# Fitting a nanobody to a mixed hydrophobic and charged surface

How can a binder cover a nonpolar patch while satisfying the charges around it? Burying hydrocarbon releases water favorably, but burying a charge without a partner is costly. The core-binding domain of the integrase from Shigella phage Sf6 poses this problem on a largely helical surface, where leucines and isoleucines lie beside arginines and glutamates.

Target sequence: NSFSAIYKEWYDHKKQVWSVGYATELAKMFDDDILPIIGGLEIQDIEPMQLLEVIRRFEDRGAMERANKARRRCGEVFRYAI

Starting nanobody (VHH): EVQLVESGGGTVQPGGSLRLSCEVSGTTVSSSFGGWDRQAPGKQRELVATINIVGRTNYADSVKGRFAISRDKDKNTVYLEMNNLKPEDTAVYYCDVLAKPVGGPLFEESWGQGTQVTVSS

All structures here are models, and every binding outcome is predicted from them rather than measured. Numbering runs sequentially along each chain, following no antibody scheme. Each step mutates the best binder so far, called the incumbent.

At the start, binder Phe33, Leu98 and Phe107 gather around target Leu51. Binder Asp37, Asp96 and Glu109 face the basic patch of target Arg71 and Arg72, while the CDR2 loop meets target Glu59, Asp60 and Met64.

## The hydrophobic center and its surroundings

Step 1 changes Leu98 to Trp in CDR3 and is expected to reduce affinity. Leucine rests against target Leu51, whereas the indole also reaches Ile55, Arg71, Cys74, Gly75 and Phe78. However, binder Asp96 loses its salt bridge to target Arg72, and binder Phe33 its backbone hydrogen bond to target Arg71. The large ring may gain contact at its neighbors' expense.

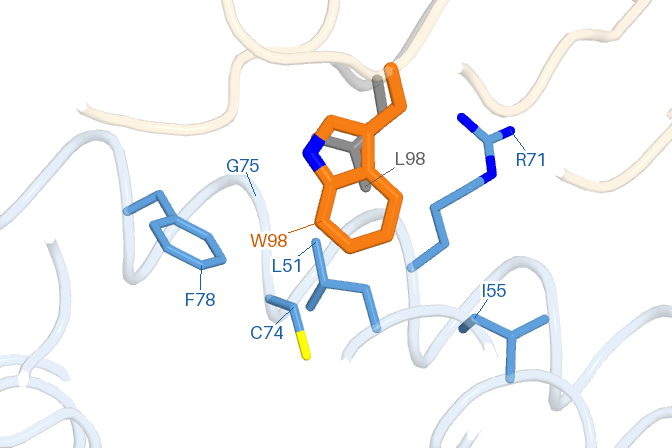
Leu98 to Trp near target Leu51, Arg71 and Phe78, with the old side chain gray, the new one orange and target residues blue. Here and below, any dashes link polar atoms that lie close in one sampled model; a bond that most other predictions lack is treated as absent in the text.

Step 2, Phe33 to Asn in CDR1, is computed to be unfavorable. The phenyl ring lies against target Leu51, Leu52, Ile55 and Arg71. Asparagine retains only the Ile55 contact and the backbone hydrogen bond to Arg71, so a small polar amide is probably poor cover for this patch.

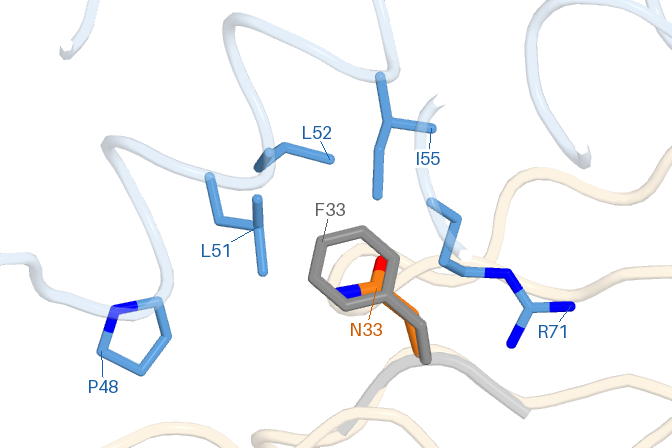
Phe33 to Asn beside target Leu51, Leu52, Ile55 and Arg71.

Step 3 changes Phe107 to Tyr in CDR3, and the variant is expected to be a weaker binder. Both rings touch target Ile46, Pro48, Leu51 and Phe78. Target Glu47, however, loses its contact with the ring and its salt bridge with binder Lys100. Accommodating the hydroxyl may disturb this corner.

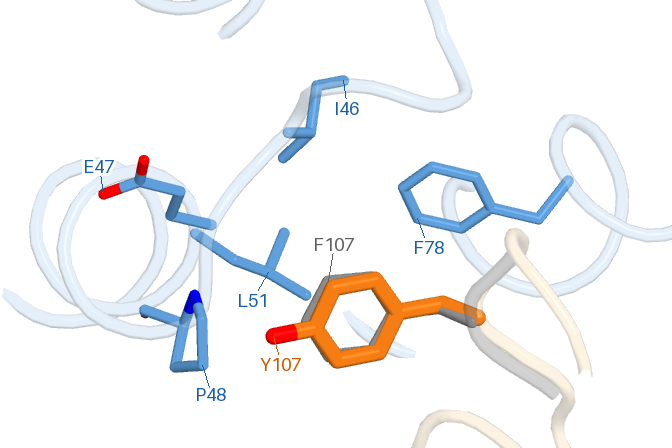
Phe107 to Tyr among target Ile46, Glu47, Pro48, Leu51 and Phe78.

Step 4 combines Phe33 to Leu, Asn52 to Lys, Pro105 to Gln and Glu109 to Lys across all three CDRs, and is expected to reduce affinity greatly. No reliable pose emerges. In the incumbent, Phe33 covers the hydrophobic center, while the other three meet target Glu59, Gln44 and Arg72, respectively. Placing lysine opposite arginine could be costly, but no single mutation can be blamed.

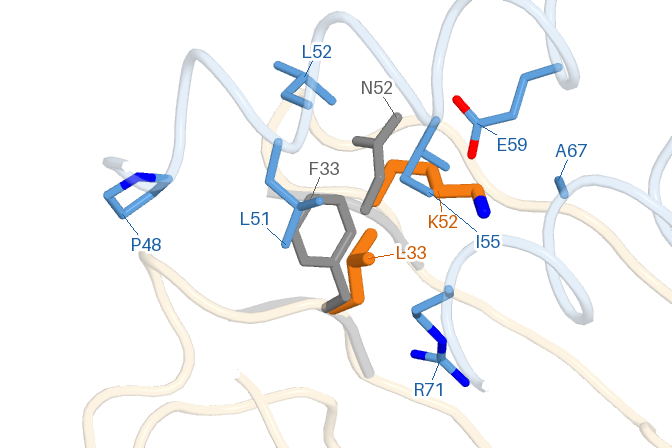
Phe33 to Leu and Asn52 to Lys, overlaid on the incumbent's pose near target Leu52, Ile55 and Glu59.

Step 5, Asn58 to Ser in CDR2, is computed to be neutral. Either side chain touches target Met64, which suggests that the amide offers nothing special. The incumbent stays.

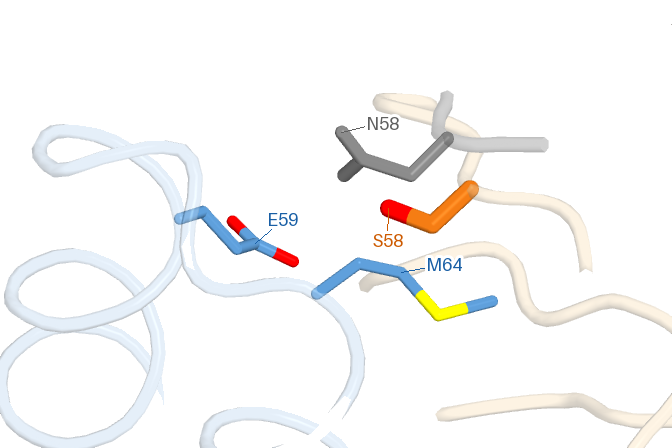
Asn58 to Ser near target Glu59 and Met64.

In step 6, Leu98 to Ile is computed to be unfavorable. The side chain trades target Leu51 for Arg71, and binder Phe33 no longer packs against target Ile55 or Arg71. Because these isomers are similarly hydrophobic, shape is the likely cause: isoleucine branches closer to the backbone.

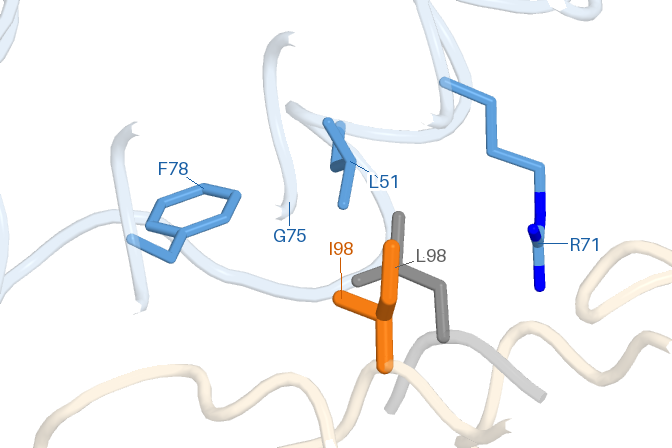
Leu98 to Ile with target Leu51, Arg71, Gly75 and Phe78.

Step 7, Phe33 to Trp, is expected to leave affinity about unchanged. The indole covers the same target residues as the phenyl ring, although the backbone hydrogen bond to target Arg71 disappears and binder Leu98 loses touch with target Leu51. Together with step 2, this suggests that aromatic coverage matters but extra size adds little. Phe33 is retained.

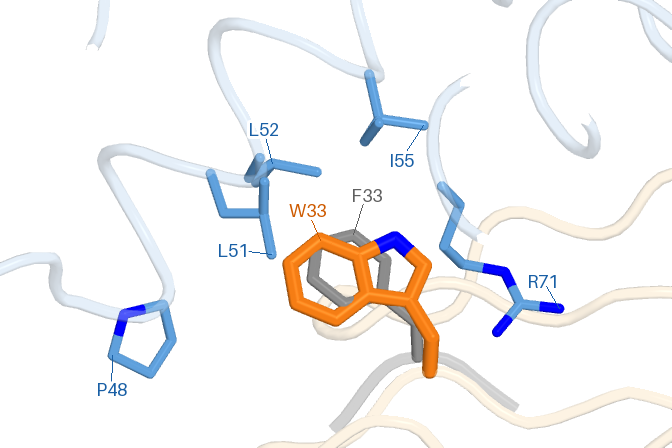
Phe33 to Trp against target Leu51, Leu52, Ile55 and Arg71.

Step 8 introduces Gly34 to Glu, Asn52 to Val, Ile53 to Lys and Leu98 to Tyr, a set computed to be strongly unfavorable. The variant cannot be placed with confidence. It adds bulk where glycine grazes target Arg71, removes a hydrogen-bond partner of target Glu59, and alters the nonpolar side chains on target Pro48 and Leu51. These effects cannot be separated.

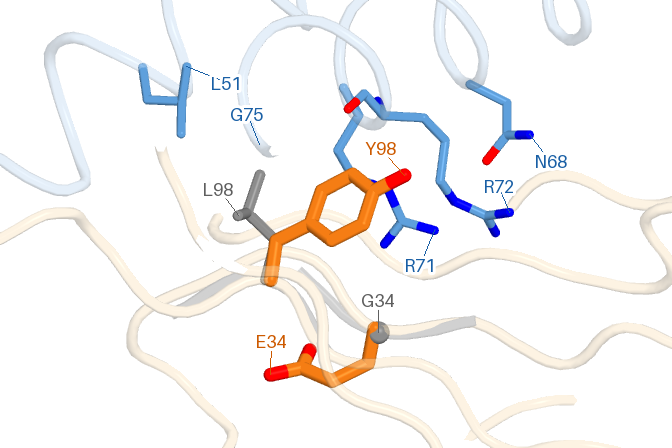
Leu98 to Tyr and Gly34 to Glu, overlaid on the incumbent's pose near target Leu51, Arg71 and Arg72.

With Leu98 to Arg, the step 9 variant is expected to be a much weaker binder. Its pose is uncertain, but a positive charge seems ill suited to replace a contact with target Leu51, especially near target Arg71 and Arg72.

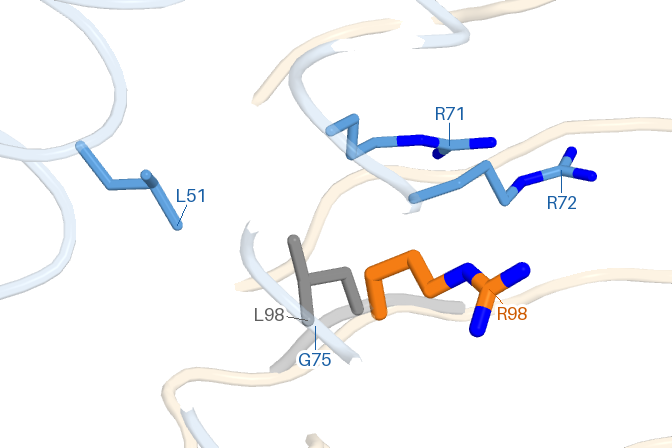
Leu98 to Arg, overlaid on the incumbent's pose beside target Leu51, Arg71 and Arg72.

## The CDR1 and CDR2 flank

Step 10, Ser31 to Ile in CDR1, is expected to reduce affinity. Serine only brushes target Pro48, and isoleucine finds no lasting partner. Binder Glu109 loses its salt bridge to target Arg72, so the penalty may be indirect.

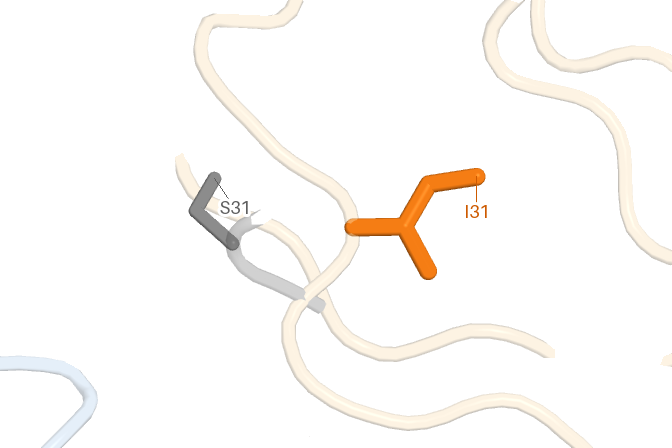
Ser31 to Ile, with the old binder overlaid on the new pose and no target residue close enough to draw.

Step 11, Ile51 to Tyr in CDR2, is expected to enhance affinity. Neither residue consistently touches the target. Target Arg71 gains a salt bridge with binder Glu109 and loses its backbone hydrogen bond with binder Phe33, but the same exchange occurs in steps 1 and 3. The contacts therefore do not explain the gain. This variant becomes the incumbent.

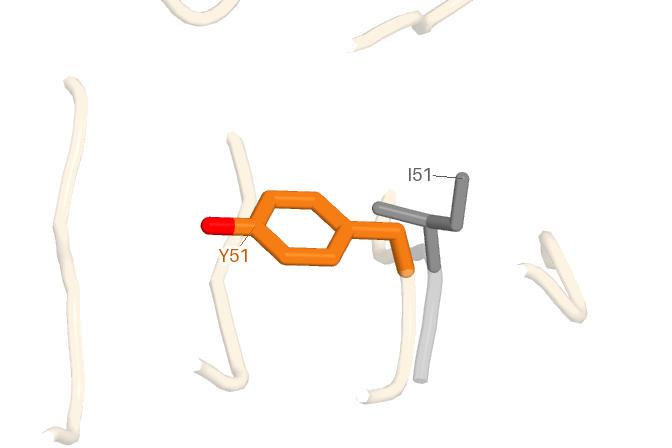
Ile51 to Tyr, with no target residue near enough to show.

Step 12 changes Asn58 to Tyr and is computed to be favorable. Tyrosine keeps the contact with target Met64 and extends to Glu65, touching it and forming a hydrogen bond. Greater reach plausibly supplies what asparagine and serine lack. Tyr58 joins Tyr51 in the incumbent.

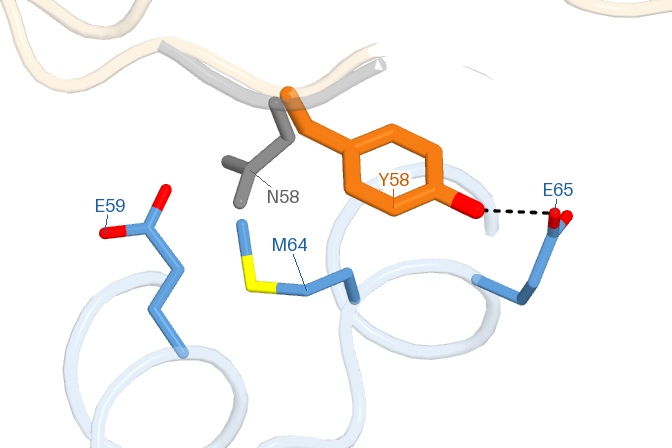
Asn58 to Tyr beside target Glu59, Met64 and Glu65.

## CDR3 and the polar rim

Step 13 makes Asp96 to Trp, Lys100 to Phe, Phe107 to Tyr and Glu109 to Leu, all in CDR3, and is expected to reduce affinity sharply. The model offers no dependable pose. The replaced charges form salt bridges with target Arg71, Arg72 and Glu47 in the incumbent, and nonpolar substitutes may leave those partners unsatisfied. Tyr107 is also unfavorable alone, so the blame cannot be apportioned.

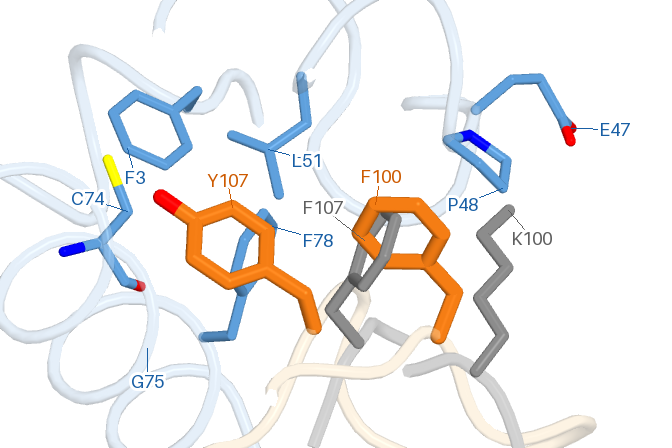
Phe107 to Tyr and Lys100 to Phe, overlaid on the incumbent's pose near target Glu47, Pro48 and Phe78.

In step 14, Leu106 to Pro in CDR3 is computed to be unfavorable. Leucine spans target Ile43, Gln44, Ala81 and Ile82, while proline reaches only Ile43 and Gln44. Lost nonpolar contact or a more restricted backbone may explain the cost in this background.

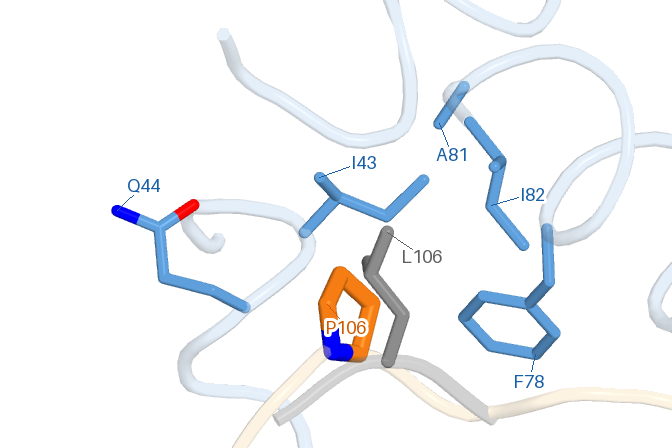
Leu106 to Pro with target Ile43, Gln44, Ala81 and Ile82.

Step 15 combines Thr50 to Asn and Val54 to Arg in CDR2 with Pro105 to Arg and Leu106 to Pro in CDR3, and the variant is expected to be a stronger binder. Where threonine hardly reaches the target, Asn50 hydrogen-bonds to target Asn68 and rests against Arg71. Binder Tyr51 also gains a backbone hydrogen bond to that arginine.

The other changes look less helpful. Binder Arg54 still touches target Leu52 but approaches the like charge of target Arg56, binder Arg105 gives up the contact with target Gln44, and binder Pro106 again has its shorter reach. The new hydrogen bonds may outweigh these costs, though no variant isolates them. All four mutations enter the incumbent, including one that is unfavorable alone.

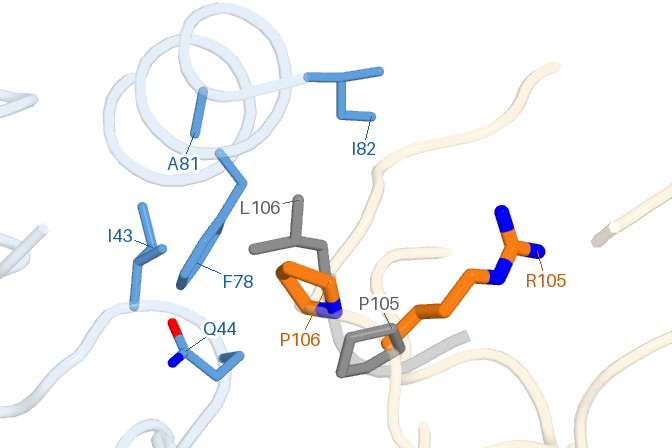
Leu106 to Pro and Pro105 to Arg near target Ile43, Gln44 and Ile82.

Step 16, Glu108 to Trp in CDR3, is computed to be strongly unfavorable. Glutamate only skims target Ile82, whereas tryptophan lies against both Arg79 and Ile82. Some salt bridges return elsewhere, but target Arg71 loses its packing with binder Asn50 and its hydrogen bond with binder Tyr51. The ring may shift the binder, although the contacts do not explain so large a penalty.

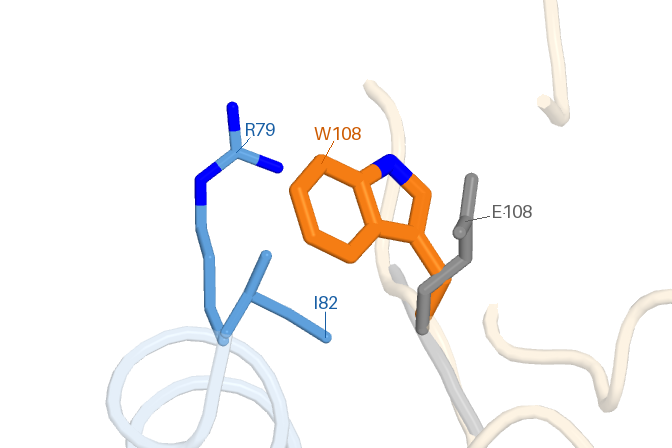
Glu108 to Trp beside target Arg79 and Ile82.

Step 17 changes Asn52 to Arg in CDR2 and is expected to reduce affinity. Asparagine touches target Leu52 and hydrogen-bonds to Glu59. Arginine keeps Leu52, forms a salt bridge with Glu59 and reaches target Ile55 and Asn68. As in step 16, however, binder Asn50 and Tyr51 lose their interactions with target Arg71, suggesting that local gains disrupt a better arrangement.

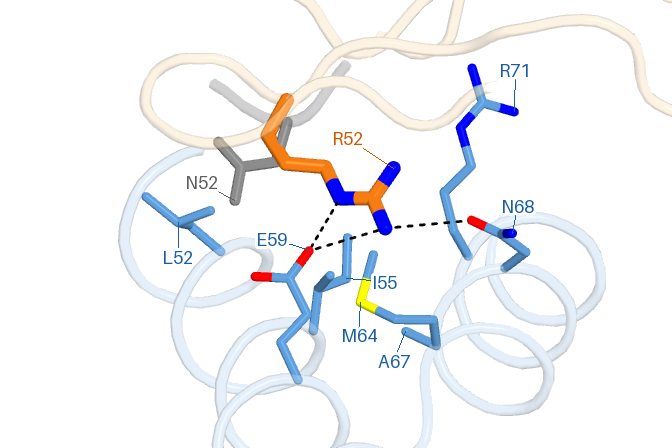
Asn52 to Arg among target Leu52, Ile55, Glu59 and Asn68.

## The interface as a whole

The best design comes from step 15 and is expected to be a much stronger binder than the start. It carries Thr50 to Asn, Ile51 to Tyr, Val54 to Arg, Asn58 to Tyr, Pro105 to Arg and Leu106 to Pro.

Final sequence: EVQLVESGGGTVQPGGSLRLSCEVSGTTVSSSFGGWDRQAPGKQRELVANYNIRGRTYYADSVKGRFAISRDKDKNTVYLEMNNLKPEDTAVYYCDVLAKPVGGRPFEESWGQGTQVTVSS

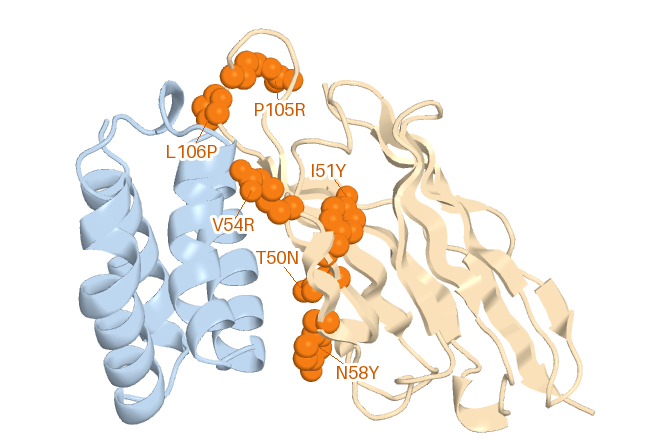
The final complex, with the target pale blue, the binder pale orange and side chains that differ from the start as orange spheres.

The predictions favor a closely fitted hydrophobic center around target Leu51, with the binder supplying an aromatic ring at 33, leucine at 98 and phenylalanine at 107. Around it, the favored model keeps binder Asp37 and Glu109 opposite the target's arginines, and binder Asn52 and Arg56 opposite target Glu59. Tyrosine is favored at binder position 58, beside target Met64, and at 51 for reasons that remain unclear. Binder Asn50 is supported only as part of its group.

The predictions disfavor extra bulk, altered branching or positive charge at binder position 98, a small polar residue at 33, and a hydroxyl on the ring at 107. They also argue against isoleucine at 31, arginine at 52, tryptophan at 108 and wholesale replacement of the CDR3 charges. On this surface, an added contact is worth judging by what it displaces.